# Shaping a Minibinder for a Bacterial Four-Helix Bundle

A tyrosine stands out from one helix of the target, a bacterial four-helix bundle protein, offering a ring to pack against and a hydroxyl for hydrogen bonding. The starting design, a 92-residue minibinder, lays its second helix across it.

Target sequence: MKRAARSTTQNIAEGFGRFHYRENIQFCRISRGSLFELIDDLICSVDEGFINQENYQVGRNKISNALALLNGYISYLNRCLTENK

Starting binder: SARTSIRILRFVLQQIRRGEGSSEGVLYLVGPGVAIIDVFAQTELERRVREIAQDLEERIKRAAKESSSEEEFRERARRIAEEAEERLEEVQ

The two are predicted to dock like this:
């Protein structure tokens, strides 16, 4: 029965998959909301004169990178959920 | 805020201490976790949390490279996470 053969690594990762992946995705969505709040804070800081446009752009680039990595992790978790069933 | 950074790091540490993820899954979690904490690191407390998170990431990457099995990785990762959690409690 070739259908039942699976890598040990894949089975271990999937042993807690649905329960933990959904919990992790929930936390990632909350974290993403916090990053959006930080964007608002940066915009307010520029408008209030606390930071200049150059420093705003540095902060915005850091947030964009973090969002990209976070969205990549969410996509990974969703694939794991799909592959579990 | 410092609360947000601490919450993110606690979540990452909790997932590692559960000992349920593969080395690939743990690396996928730690990378974005550290990047987000770096974004929030403005105050002294937030910078201390970033230092803990960055050290965690480096040690996890080393454990993933050096471990000869997933079980060895999980034991090393649990220990690394426990030490990071102790440091996190000390800054609060």

Every structure here is predicted, and every binding outcome is inferred from those predictions rather than measured. Each mutant carries replacements in the binder and is compared with the template, the best design so far, which changes only when a mutant ranks better.

## Mutant 1

Problem: How does Q15T+P32Q fare?

Solution: It ranks far worse, with no reliable bound arrangement. The binder's Gln15 only grazes target Asn24, but its Pro32 rests on target Leu69, Leu70 and Tyr73. A polar glutamine probably suits that greasy patch poorly.

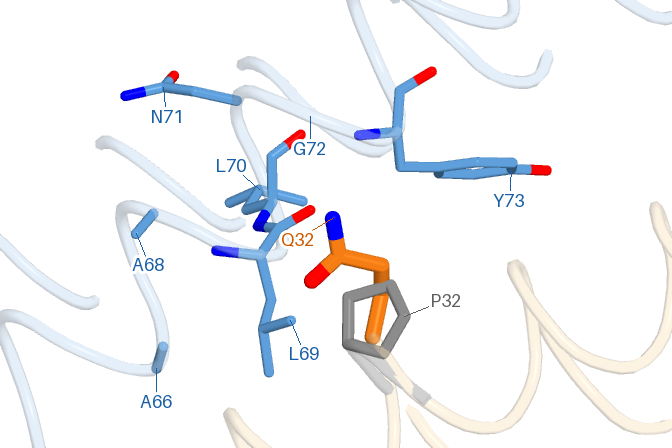
P32Q laid onto the template's pose near target Leu69, Leu70 and Tyr73, with the old side chain gray, the new one orange and target residues blue. The close-ups each come from a single predicted structure, whose polar contacts are dashed; the text goes by what most predictions agree on, which may be fewer bonds.

## Mutant 2

Problem: What follows from E20P+Y28I+P32I?

Solution: The ranking is about level, so the template stays. The binder shifts, and its loop position 20 loses target Phe16 and His20. Both isoleucines touch target Tyr73, suggesting that this patch accepts other nonpolar shapes.

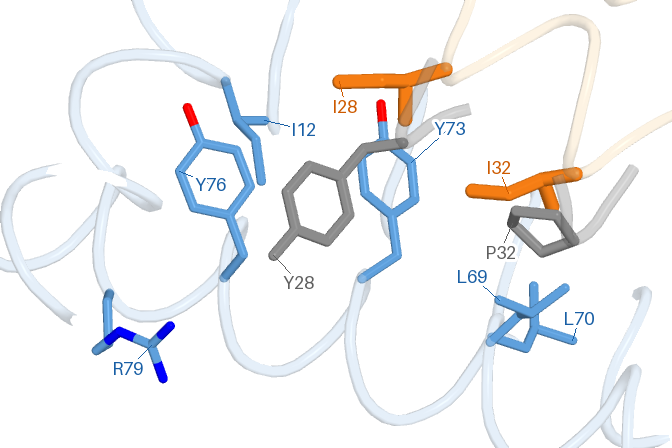
P32I and Y28I near target Leu69, Leu70, Tyr73 and Tyr76.

## Mutant 3

Problem: Where does V39Y+F40Y rank?

Solution: Far worse, and its placement is uncertain. In the template, Val39 nestles among target Leu35, Leu38, Lys62 and Ile63, while neighboring Phe40 covers target Ser34 and Leu38. Tyrosines may be too bulky or polar here.

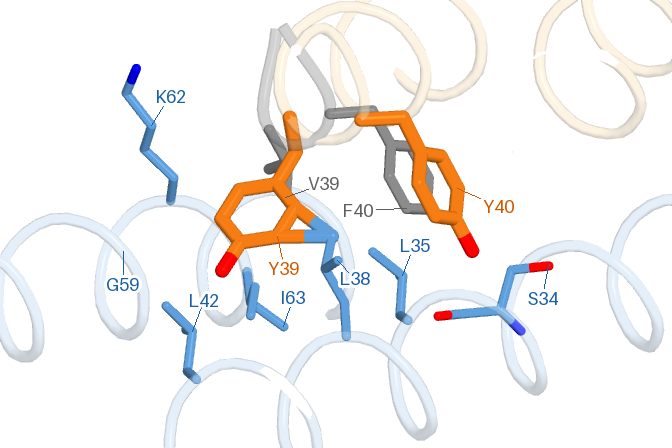
V39Y and F40Y near target Ser34, Leu35, Leu38 and Ile63.

## Mutant 4

Problem: What does E20H+P32A do?

Solution: It ranks far better and becomes the template. The binder's new His20 keeps the hydrogen bond to target His20 and packs there instead of on Phe16. Binder Ala32 retains target Leu69 and Leu70 but leaves Tyr73. Elsewhere, binder Ser22 hydrogen-bonds to target Tyr76, and binder Glu24 pairs with target Arg79. Alanine generally suits a helix better than proline, though either replacement could be responsible.

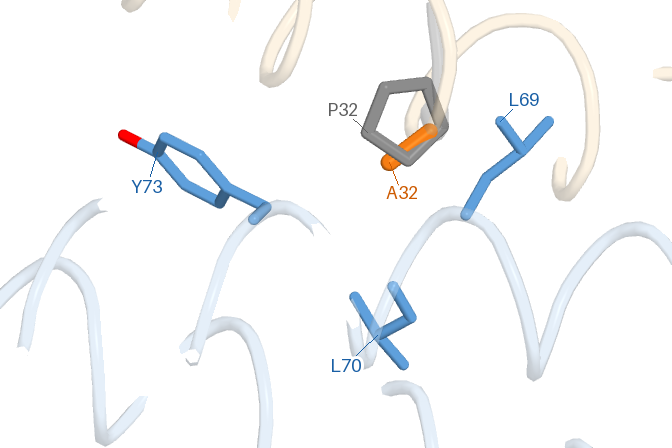
P32A beside target Leu69, Leu70 and Tyr73.

## Mutant 5

Problem: How does I8Q+G25E+I36L compare?

Solution: The calculation favors it, and all three replacements carry forward. Where glycine offered little, binder Glu25 hydrogen-bonds to target His20 and lies against Tyr76. Binder Leu36 settles onto target Ser31 and Leu35, which isoleucine only skimmed. These gains plausibly outweigh binder Gln8's fainter contact with target Phe27 and the loss of the recent polar links to target Tyr76 and Arg79.

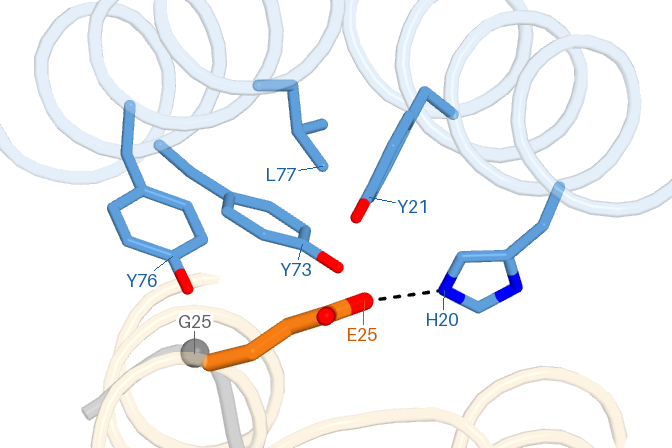
G25E near target His20, Tyr21, Tyr73 and Tyr76.

## Mutant 6

Problem: What is the effect of R18K+E25R+L29M?

Solution: This mutant is strongly disfavored. Binder Lys18 preserves the salt bridge to target Glu23, and binder Met29 stays on target Tyr73. Binder Arg25, however, trades target His20 for Tyr21 and Tyr73. Losing glutamate's hydrogen bond may matter, although arginine forms one with target Tyr73.

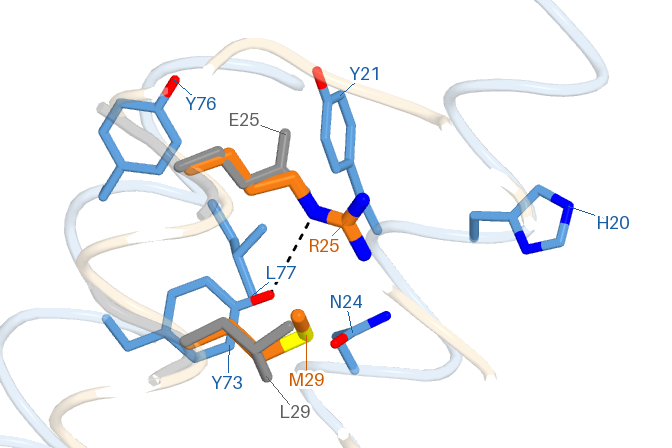
E25R and L29M near target His20, Tyr21, Tyr73 and Tyr76.

## Mutant 7

Problem: How is Q15R+E24N judged?

Solution: It ranks far worse. On the binder's first helix, Arg15 keeps a hydrogen bond to target Asn24 and adds a salt bridge to Glu23. Yet binder position 24 nearly loses target Tyr76, and binder Glu25 stops packing against target His20. The lost packing may outweigh the new charge pair.

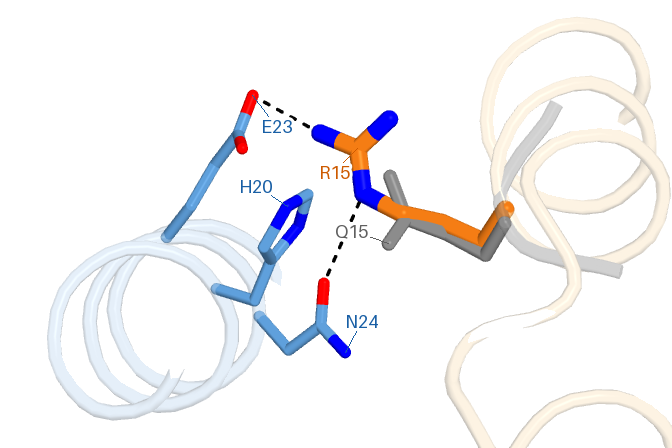
Q15R beside target His20, Glu23 and Asn24.

## Mutant 8

Problem: What happens with S22P+G31R?

Solution: It ranks better and takes over as the template. Direct contacts do not explain why: before and after, these positions merely brush target Tyr76 and Leu69, respectively. The benefit may be indirect, since binder Leu36 gains target Phe27 and binder Arg50 no longer sits near the similarly charged target Lys62.

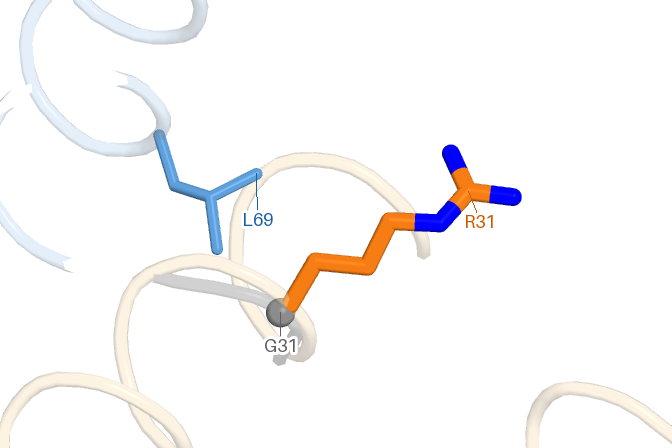
G31R beside target Leu69.

## Mutant 9

Problem: Where does F11L+A32G+F40M land?

Solution: It ranks far worse and yields no dependable pose. In the template, Phe11 spreads over target Glu23, Asn24 and Phe27, while the binder's Ala32 and Phe40 meet target leucines. Removing both rings and a methyl probably costs packing, and glycine may loosen the helix.

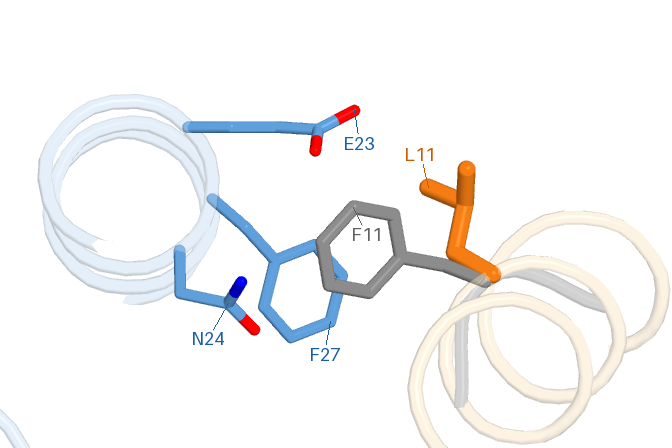
F11L laid onto the template's pose near target Glu23, Asn24 and Phe27.

## Mutant 10

Problem: How does F11V+L36I perform?

Solution: The calculation strongly disfavors it. Binder Val11 keeps only target Phe27, and binder Ile36 meets target Leu70 instead of Phe27, Ser31 and Leu35. The hydrogen bond from binder Glu25 to target His20 also disappears. Both new side chains branch near the backbone and may fill these sites less well.

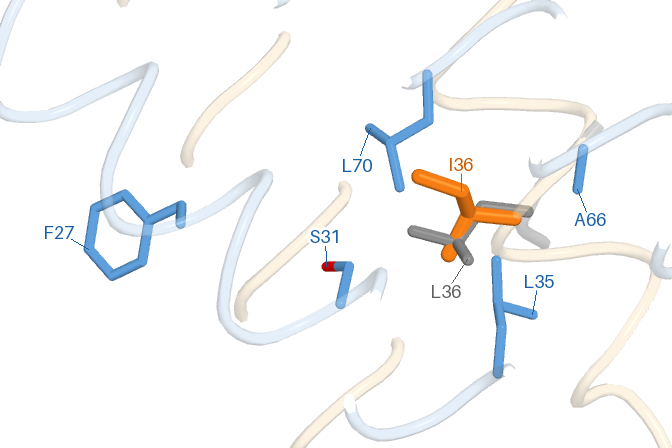
L36I among target Phe27, Ser31, Leu35 and Leu70.

## Mutant 11

Problem: What comes of Q15T+F40H?

Solution: The result is a far worse ranking. The binder's shorter Thr15 loses the hydrogen bond to target Asn24, and its His40 keeps target Leu38 but loses Ser34 and Leu35. Reduced reach and a more polar ring could both contribute.

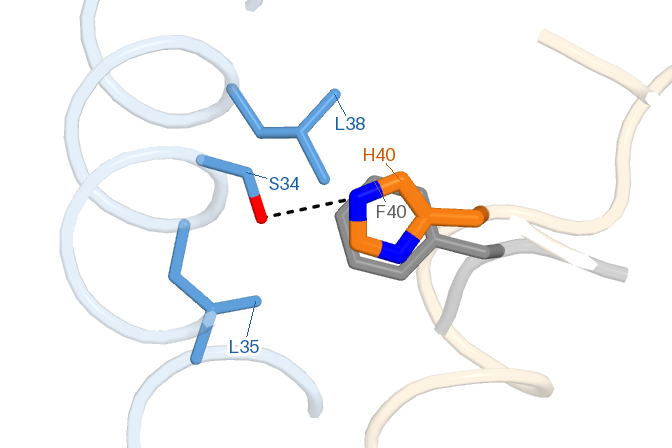
F40H beside target Ser34, Leu35 and Leu38.

## Mutant 12

Problem: How does P22E+L29H+L36R rank?

Solution: Far worse, with no trustworthy docking. The template's Pro22 hardly meets the target, but its Leu29 lies on target Tyr73 and its Leu36 on target Phe27, Ser31 and Leu35. Burying polar or charged groups in place of these leucines is probably costly.

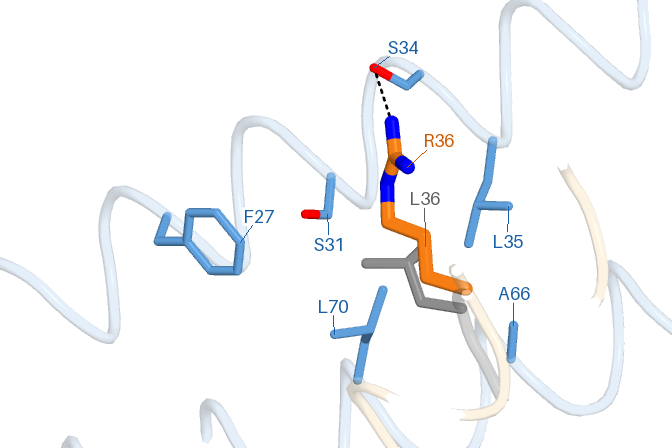
L36R near target Phe27, Ser31, Leu35 and Leu70.

## Mutant 13

Problem: What does the calculation make of E25K+L29D+L36E?

Solution: It strongly disfavors the mutant and cannot place it reliably. Acids replace the same two binder leucines, while lysine reverses the charge facing target His20. The likely costs are buried charge and a lost hydrogen bond.

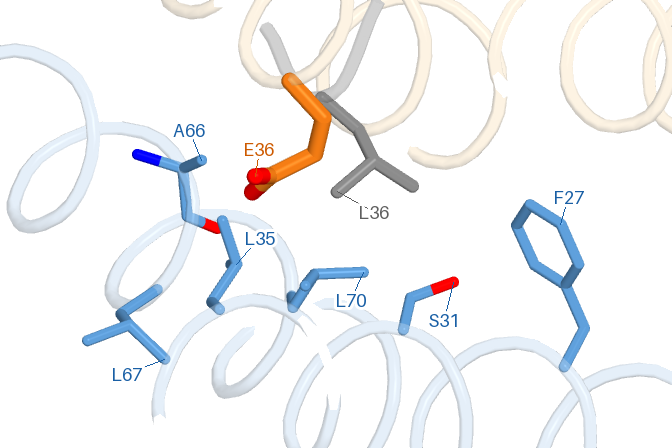
L36E laid onto the template's pose near target Phe27, Ser31 and Leu35.

## Mutant 14

Problem: How does L29I+V39F turn out?

Solution: It ranks far worse, leaving the binding arrangement unresolved. Phenylalanine may overfill the space that binder Val39 occupies among target Leu35, Lys62 and Ile63. Isoleucine could also disturb the fit against target Tyr73.

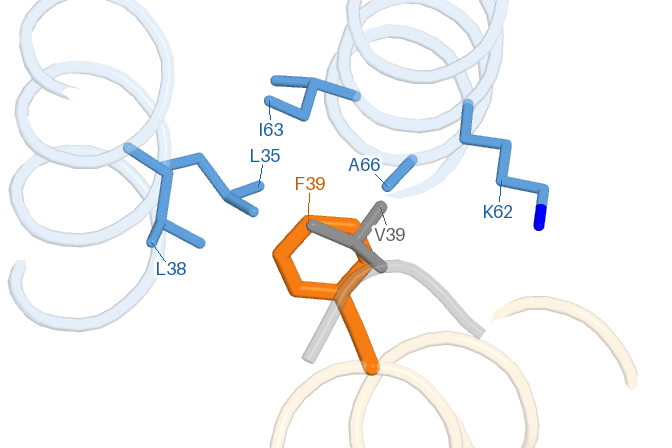
V39F among target Leu35, Leu38, Lys62 and Ile63.

## Mutant 15

Problem: What is the outcome of E24Q+L29M+F40Y?

Solution: It is heavily disfavored. Binder Gln24 and Met29 keep target Tyr76 and Tyr73, respectively. The binder's Tyr40 loses target Ser34, and its Arg50 again approaches target Lys62. These modest changes do not fully explain so large a drop.

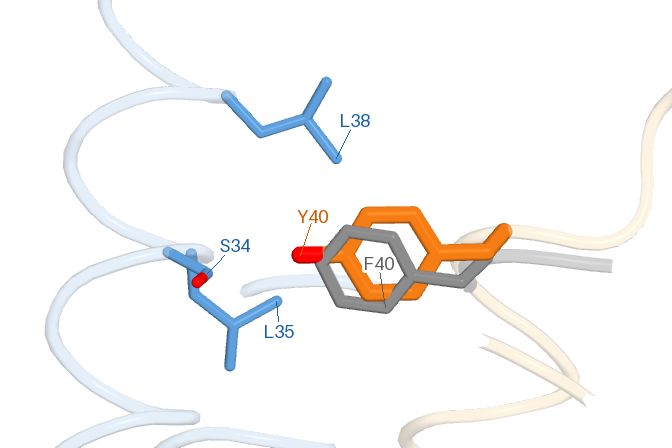
F40Y beside target Ser34, Leu35 and Leu38.

## Mutant 16

Problem: Where does R31Q+V39L stand?

Solution: It ranks far worse. Binder Gln31 packs against target Leu69, which arginine only grazed. Binder Leu39 exchanges target Leu35 for Leu38, and binder Asp38 loses its salt bridge to target Lys62. Even a little extra bulk at position 39 may upset the fit.

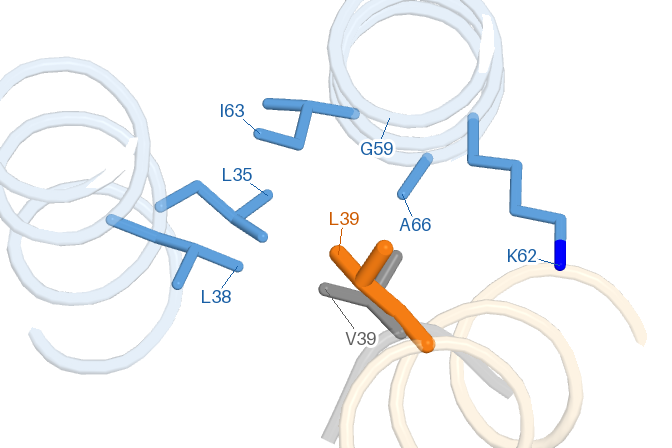
V39L among target Leu35, Leu38, Lys62 and Ile63.

## What the target wants

The best design is mutant 8, which carries I8Q+E20H+S22P+G25E+G31R+P32A+I36L. It ranks far better than the start, and its interface is confidently predicted.

Final binder: SARTSIRQLRFVLQQIRRGHGPSEEVLYLVRAGVALIDVFAQTELERRVREIAQDLEERIKRAAKESSSEEEFRERARRIAEEAEERLEEVQ

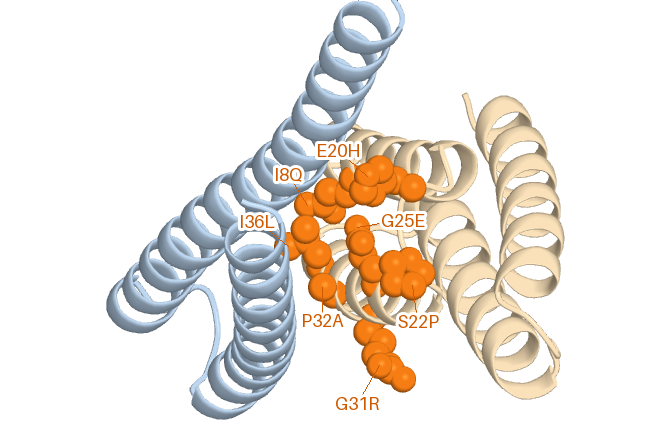
The final complex, with the target pale blue, the binder pale orange and side chains that differ from the start as orange spheres.

The predictions favor a closely fitted, largely nonpolar face on the binder's second helix. Its Tyr28 and Leu29 meet target Tyr73, and its small Ala32 and Ala35 lie over target Leu69, Leu70 and Ala66. Its Leu36, compact Val39 and aromatic Phe40 gather around target Leu35. From the first helix, Phe11 adds a broad ring against target Phe27.

Around this core, the favored design places polar partners. The binder's Gln15, Arg18 and Asp38 pair with target Asn24, Glu23 and Lys62, respectively, and its His20 and Glu25 both meet target His20.

The predictions disfavor mutants with larger residues at binder position 39, polar or charged ones at 29 and 36, a positive charge at 25, or the substitutes tried for Phe11, Gln15 and Phe40. Because replacements always come in groups, each single-position preference remains an inference.